# Mutating a minibinder against a DUF1330 protein

The starting design is an 87-residue minibinder that sets its second and third helices against a DUF1330 domain-containing protein from Roseiarcaceae bacterium H3SJ34-1. All structures and binding effects here are computed, and none is measured.

Target: MVAYLFMERLELWDASFRDEYRALAARTTALHGGKYISVSRNHILLEGAGVPDVLSLVEFPTLGAAQEWYRSAEYQKAVKIRNTGSRDRLLLFEASAPAYAIAAGAT

Starting binder: MSLREKMAEKIERLIELLEEGKISGSMAIIYLFEYIYIFNKRYKAKGEPILSEEEDDELFKLVMAYAQKYENPGGTATDEEIEALFQ

A model of the two together, with the target as the first chain:
């Protein structure tokens, strides 16, 4: 069952980490089979409070692969870099592929 | 040729490899982020401004649109083609 990483940048006080973090995060997600689905800075708040600076959605082949990615030494190096400039929220959840994608023969 | 023009050439080559099915959409995004990291360091070293947030967002939207349009497994680019992206 595929898993999704949902990431929100809740606070940003120093953006200088971004380029290095993003390069390391992209490389490490790929090593664990992750695929970027979306990254947004121009999201619209419809209800609630707290507009994150950045949203991202990444798909992993399994929840276990996503957890191994998060715990990996390589990604944890990137976390230390990110924490110098932002406070983020990262959530993992399992979800099946959308029904229209399953009809194309995905298992 | 300016650093901005060099970066544009690399982005064009990246998109060509994606259109040809030689790299996947995920690899195109990885290479884009590595380019931005490399080129922003080069801009700083020359005393030039780094990419603005608008320029960064525009590059991401461009490459993501091509990655979505030309979705493919990739993996057929030669080592020489990949190495050329980072020169």
């Amino acid at each position: 069952m595929v898993a999704y990483l949902f990431m929100e940048r809740l606070e940003l006080w120093d953006a200088s980490f971004r380029d290095e973090y993003r390069a390391l995060a992209a490389r490490t997600t790929a090593l664990h089979g992750g695929k970027y689905i979306s990254v947004s800075r121009n999201h619209i708040l419809l209800e609630g409070a707290g507009v994150p600076d950045v949203l991202s959605l990444v798909e992993f082949p399994t929840l276990g692969a996503a957890q191994e990615w998060y715990r990996s030494a390589e990604y944890q190096k990137a976390v230390k870099i990110r924490n110098t400039g932002s406070r983020d929220r990262l959530l993992l959840f399992e979800a099946s592929a959308p029904a229209y994608a399953i009809a194309a023969g995905a298992t | 040729m300016s650093l901005r023009e060099k970066m544009a050439e690399k982005i064009e080559r990246l998109i060509e490899l994606l259109e040809e099915g030689k790299i996947s959409g995920s690899m195109a995004i990885i290479y884009l982020f590595e380019y931005i990291y490399i080129f922003n360091k080069r801009y700083k070293a020359k005393g030039e401004p780094i990419l603005s947030e608008e320029e960064d967002d525009e590059l991401f939207k461009l490459v993501m649109a091509y990655a979505q349009k030309y979705e493919n497994p990739g993996g057929t680019a030669t080592d020489e083609e990949i190495e050329a992206l980072f020169q």

On binder helix 2, I30, F33 and Y37 lie along a target helix, while I29 and F33 reach Y36 on a target strand. Binder E34 forms a salt bridge with target R27, and N40 hydrogen-bonds to target D19. On helix 3, D56 pairs with target R18 and R22, D57 pairs with target R41, and F60 rests on target V39.

Each mutant is built from, and compared with, the best design so far, called the baseline. All mutations are in the binder.

## E34L and N40E

This mutant replaces the partners of target R27 and D19. Its predicted affinity trails the baseline's by a wide margin, and no reliable binding arrangement emerges. Leucine cannot keep the salt bridge, and the new glutamate may repel target D19.

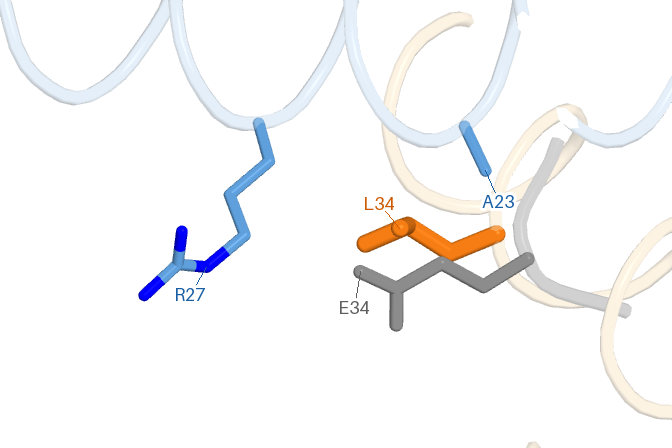
E34L beside target A23 and R27, with the old side chain gray, the new one orange and target residues blue. Dashes in these pictures mark polar contacts in a single prediction; some don't hold up in repeat predictions, and the text doesn't count them.

## F33D and Y37N

F33 touches target R22, A26 and Y36, while Y37 covers target D19, E20 and A23. These mutations likely disfavor complex formation strongly. The binder's placement becomes uncertain, perhaps because small polar groups cannot cover the surface the rings did.

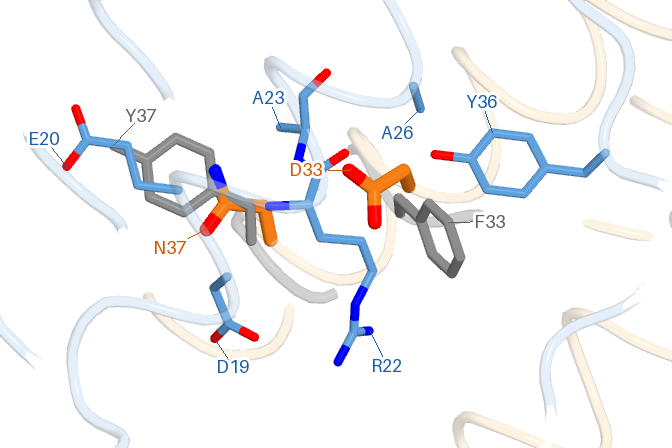
F33D and Y37N with target D19, E20, R22, A23, A26 and Y36.

## S26N and F33Q

S26 grazes target G34, K35 and Y36, and F33 spans the target's helix and strand. Predicted binding stays about level, so the baseline stands.

N26 hydrogen-bonds to the backbone of target G34 and Y36. Q33 still meets target R22 and A26 but loses Y36, a loss the new hydrogen bonds may offset.

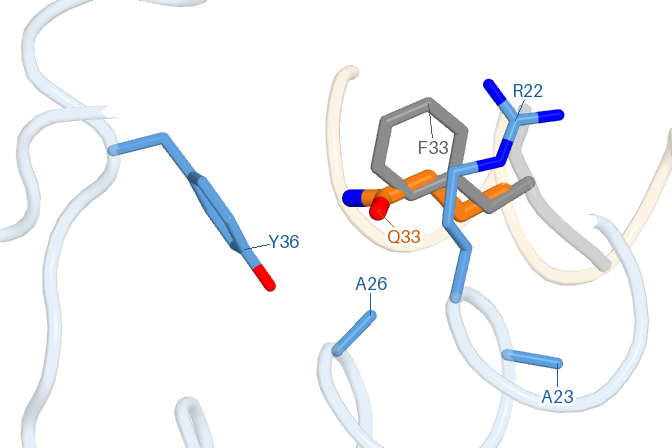
F33Q with target R22, A23, A26 and Y36.

## F33E and I36H

F33 now changes alongside I36, which only brushes target D19 and R22. The computed affinity falls far below the baseline's, with no dependable pose. Glutamate is shaped much like glutamine, so partly burying its charge may be the problem, though the accompanying mutation also differs.

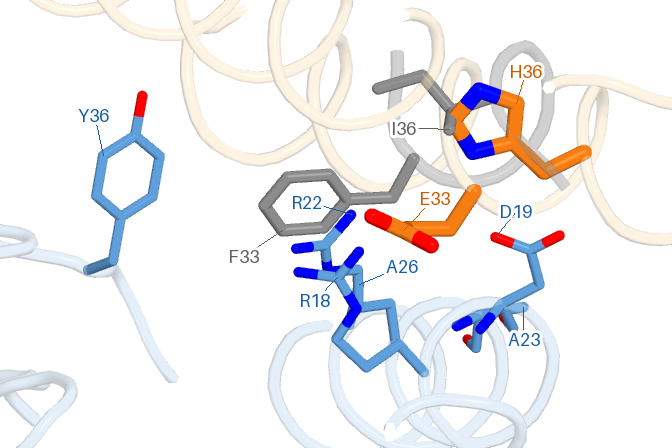
F33E and I36H with target R18, D19, R22, A23, A26 and Y36.

## F60L

F60 sits on helix 3 against target V39. Leucine here likely favors complex formation, and F60L enters the baseline.

L60 keeps that contact, while binder I30 shifts from target A30 to Y36. The smaller hydrophobic side chain may let the helices settle more comfortably.

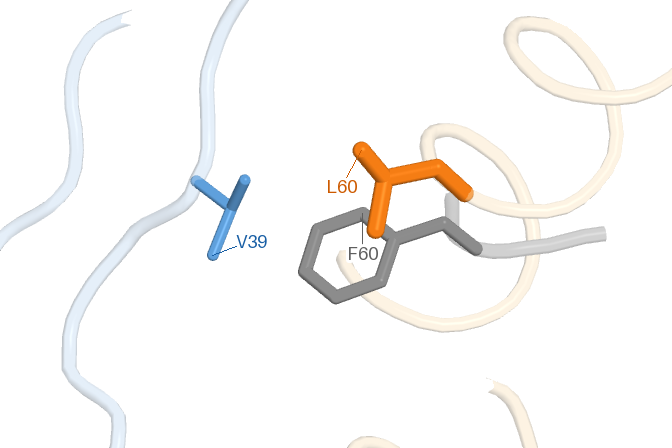
F60L beside target V39.

## L32F and Y37L

L32 has no lasting target contact, while Y37 lies over target D19, E20 and A23. Predicted binding moves upward, and both mutations are carried forward.

F32 also stays off the target, and L37 retains target D19 and E20. Binder I30 gains target R27 and M64 gains target V39, though S26 loses a backbone hydrogen bond. The fit seems to adjust broadly, and neither mutation can take sole credit.

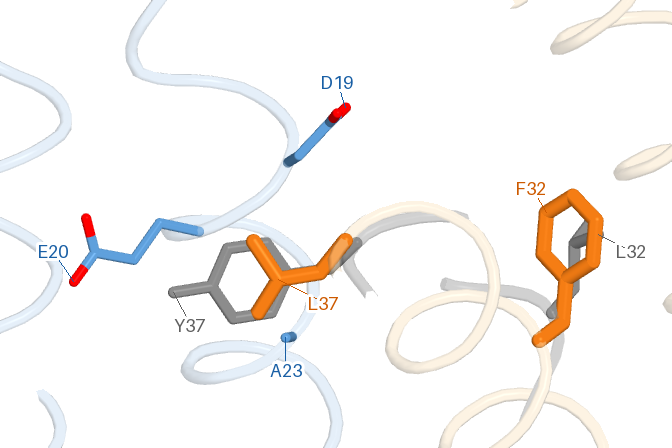
Y37L and L32F with target D19, E20 and A23.

## S26T and F33H

In this baseline, S26 skims target G34 and K35, and F33 leans on target R22 and A26. The mutant's modelled affinity is far lower.

The binder shifts, with T26 against target A30 and H33 against target R22, A23 and A26. D56 loses its bridge to target R22, and M64 leaves target V39, suggesting that the disturbance spreads to helix 3.

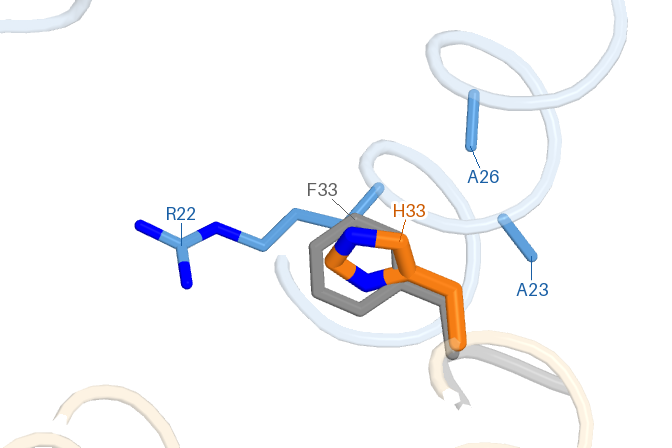
F33H with target R22, A23 and A26.

## E34L and L37Y

E34 pairs with target R27, and L37, here returned to tyrosine, touches target D19 and E20. The combination likely disfavors complex formation heavily.

Both new side chains reach target A23, but the bridge to R27 disappears, as does one between binder E53 and target R41. The added packing apparently cannot make up for them.

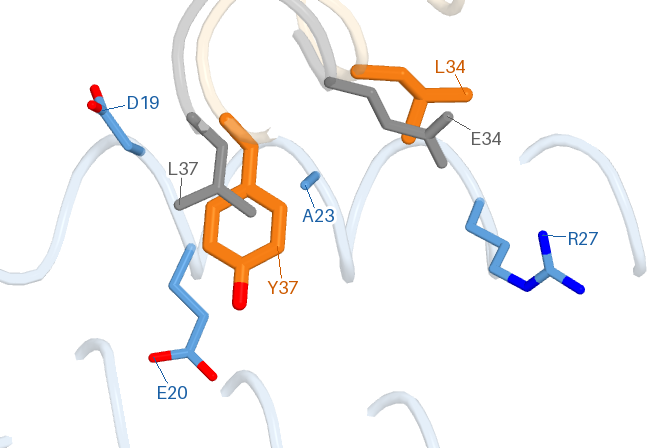
L37Y and E34L with target D19, E20, A23 and R27.

## F33S and E71Q

F33 contacts target R22 and A26, while E71, in a binder loop, forms a salt bridge with target K35. Predicted binding turns sharply downward.

S33 touches target R22 and A23, Q71 has no steady partner, and L60 leaves target V39. Lost bulk and lost charge pairing could both contribute.

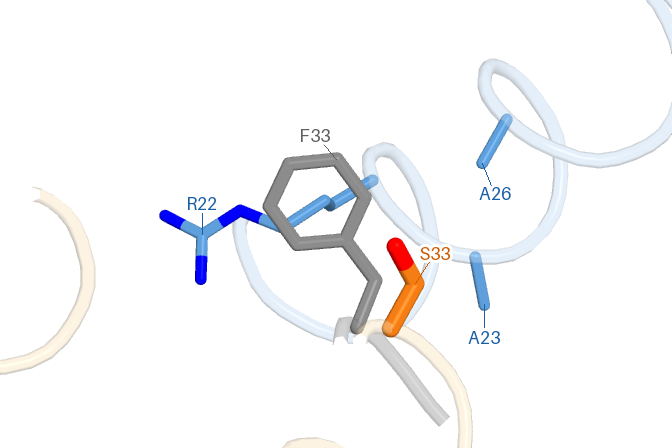
F33S with target R22, A23 and A26.

## N40Y and M64E

N40 hydrogen-bonds to target D19, and M64 lies across target Y36, S38 and V39. The expected affinity falls far short of the baseline's, and no convincing complex emerges. Glutamate probably suits that largely nonpolar patch poorly, while tyrosine may be too large to preserve the hydrogen bond.

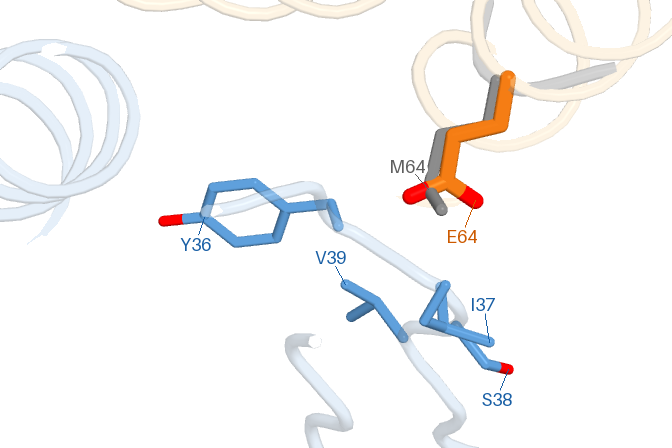
M64E laid onto the baseline's pose, with target Y36, I37, S38 and V39.

## E34L and D56E

E34 bridges to target R27, and D56 to target R18 and R22. These mutations likely make complex formation much less favorable. The binder cannot be placed reliably, so keeping a negative charge at 56 appears insufficient when that side chain lengthens and 34 turns neutral.

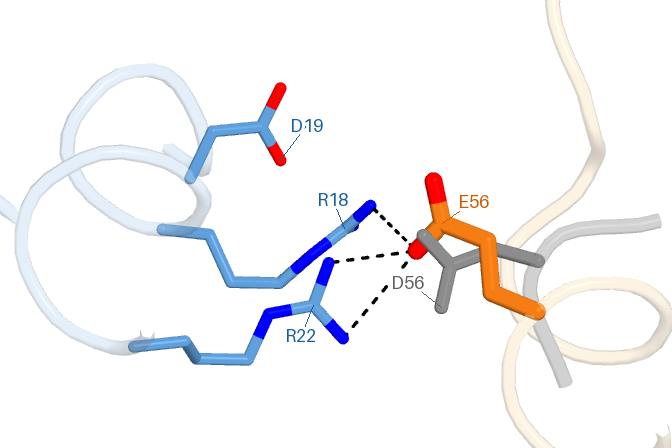
D56E with target R18, D19 and R22.

## E34L and D56S

The same arginine partners change, this time with serine at 56. The predicted direction for binding is steeply down, again without a trustworthy pose. Removing both charges plausibly leaves the target helix's arginines poorly matched.

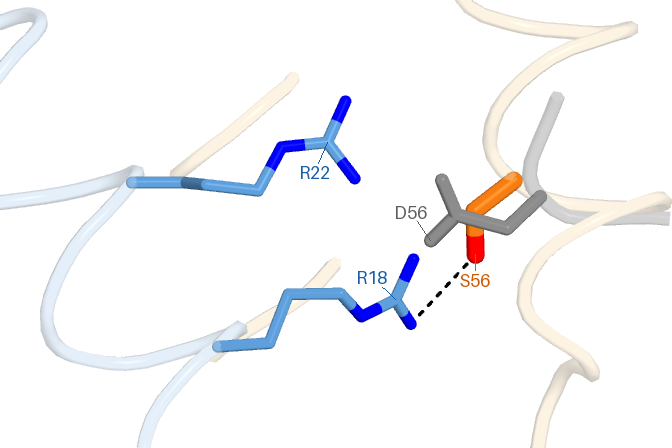
D56S with target R18 and R22.

## F33A and E34D

Both side chains shorten: F33 against target R22 and A26, and E34 opposite target R27. The computed affinity trails the baseline's by a long way.

D34 keeps the salt bridge, but A33 meets target A23 in place of A26, and L60 loses target V39. The charge pair alone seems unable to preserve the fit.

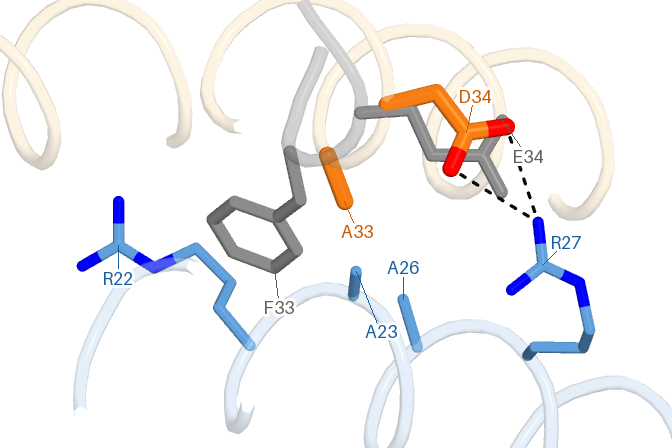
F33A and E34D with target R22, A23, A26 and R27.

## I30A and I36V

I30 rests against target A26 and R27, and I36 against target D19. Trimming both likely favors complex formation, and this mutant becomes the baseline.

Binder A30 keeps the same partners, while V36 only grazes the target. S26 gains a hydrogen bond to the backbone of target G34, and M27 reaches target R27. Less bulk may let helix 2 approach more closely, though the two mutations' effects cannot be separated.

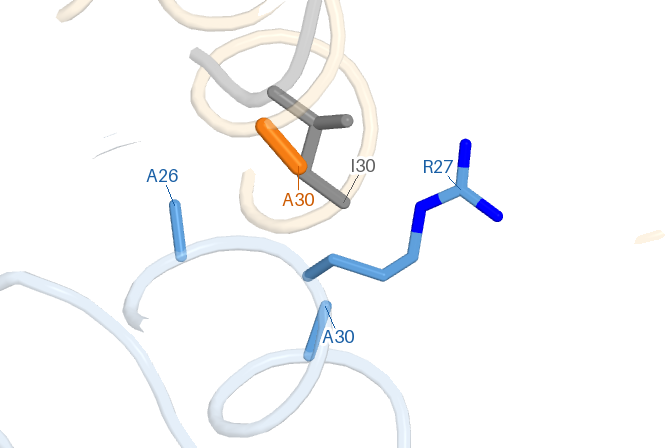
I30A with the target's A26, R27 and A30.

## K61E

K61, on helix 3, makes no sustained contact with the target. Reversing its charge leaves predicted binding roughly flat, and the baseline stays. E61 also finds no partner, which probably explains the indifference.

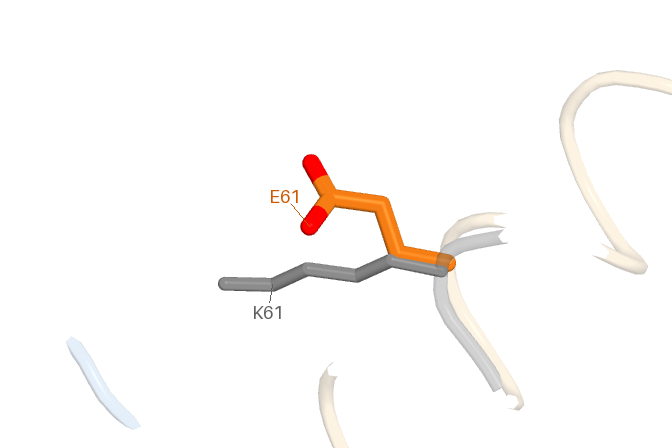
K61E, with no target residue near enough to draw.

## L3V and Q68H

L3 lies off the interface on helix 1, while Q68 hydrogen-bonds to the backbone of target I37. The modelled affinity about equals the baseline's, and neither mutation is kept.

V3 stays out of contact. H68 touches target I37 and bonds to the backbone of target Y36, apparently an even trade.

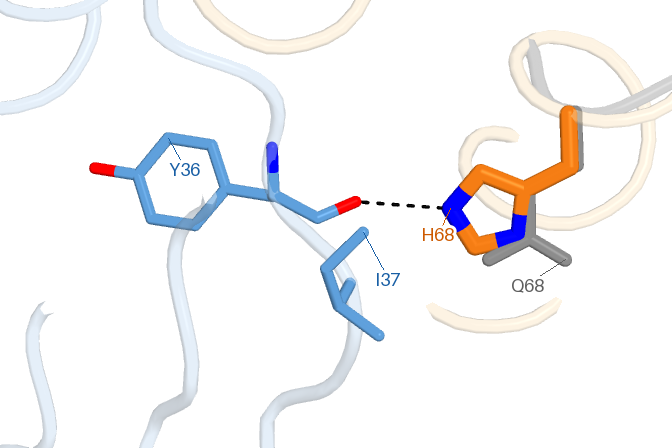
Q68H with target Y36 and I37.

## D56K

D56 pairs with target R18 and R22 but also sits near the like-charged target D19. Lysine here likely disfavors complex formation.

K56 bridges to target D19 and now faces the positive charge of R22. Even with binder E53 picking up target R18, this site seems better served by an acid.

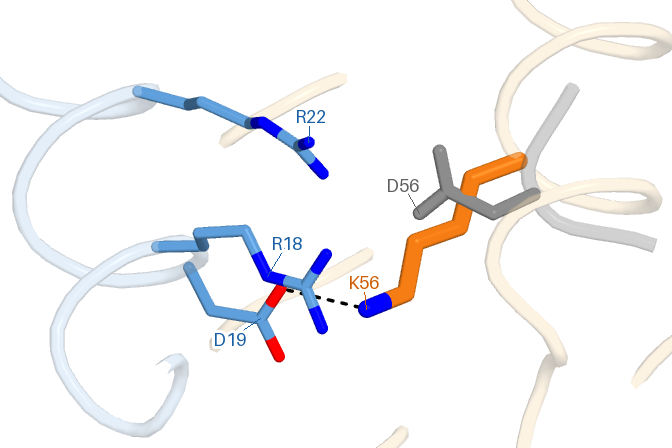
D56K with target R18, D19 and R22.

## E34W and L37H

E34 is paired with target R27, and L37 covers target D19 and E20. Predicted binding heads downward.

W34 lies against target A23 and L24, and H37 keeps leucine's partners. Target R27 loses both its salt bridge and its contact with binder M27, which may outweigh the new packing.

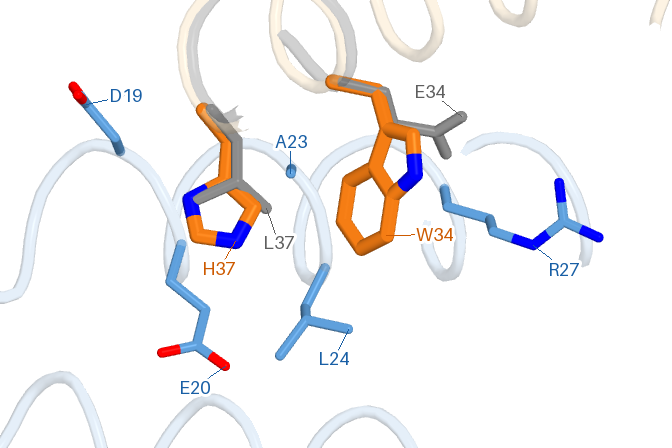
L37H and E34W with target D19, E20, A23, L24 and R27.

## I50T

I50 occupies a binder loop without a regular target partner. The predicted affinity with threonine roughly matches the baseline's, and the mutation is not retained. T50 also stays clear, so the target probably senses little change.

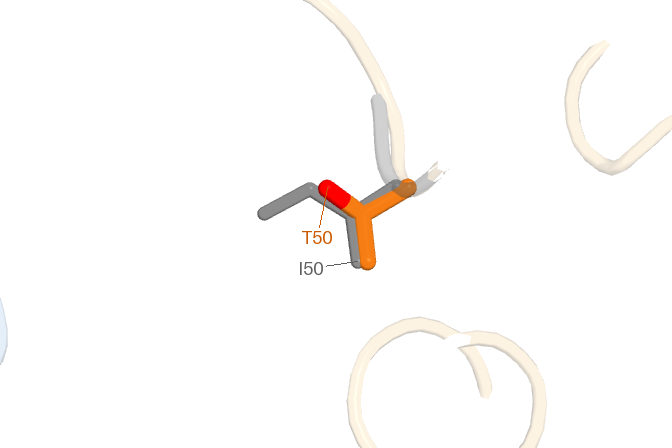
I50T, with no target residue close enough to show.

## The resulting design

The best design carries I30A, L32F, I36V, Y37L and F60L. It is predicted to bind far better than the start, with a confidently modelled interface.

Final binder: MSLREKMAEKIERLIELLEEGKISGSMAIAYFFEYVLIFNKRYKAKGEPILSEEEDDELLKLVMAYAQKYENPGGTATDEEIEALFQ

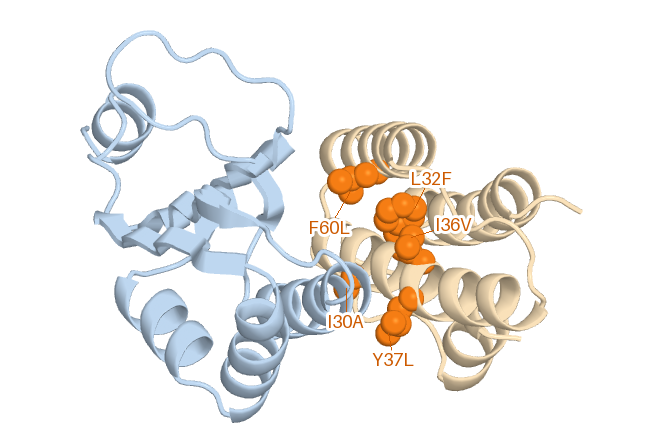
The whole final complex, with the target pale blue, the binder pale orange and side chains that differ from the start as orange spheres.

## What this target wants from a binder

The predictions favor acidic side chains opposite the target's basic ones: E34 for target R27, D56 for target R18 and R22, E53 and D57 for target R41, and E71 for target K35. They argue against a positive charge at 56. Every mutant replacing E34 also fares worse, although each carries a second mutation.

Along the target helix, they favor a large, uncharged side chain at binder position 33, with phenylalanine the safest choice. Mutants with small residues, acids or histidine there all do much worse, again never in isolation, while glutamine holds level alongside S26N. Around it, more compact hydrophobic residues are preferred: leucine at 60, leucine at 37 together with F32, and alanine at 30 together with valine at 36.

The modelled interface is completed by nonpolar I29 and M64 against the target strand, and by hydrogen bonds from S26 and Q68 to the target backbone and from N40 to target D19. Histidine appears acceptable at 68, whereas an acid at 64 combined with tyrosine at 40 is best avoided. The changes tried at binder positions 3, 50 and 61, all off the interface, make little predicted difference.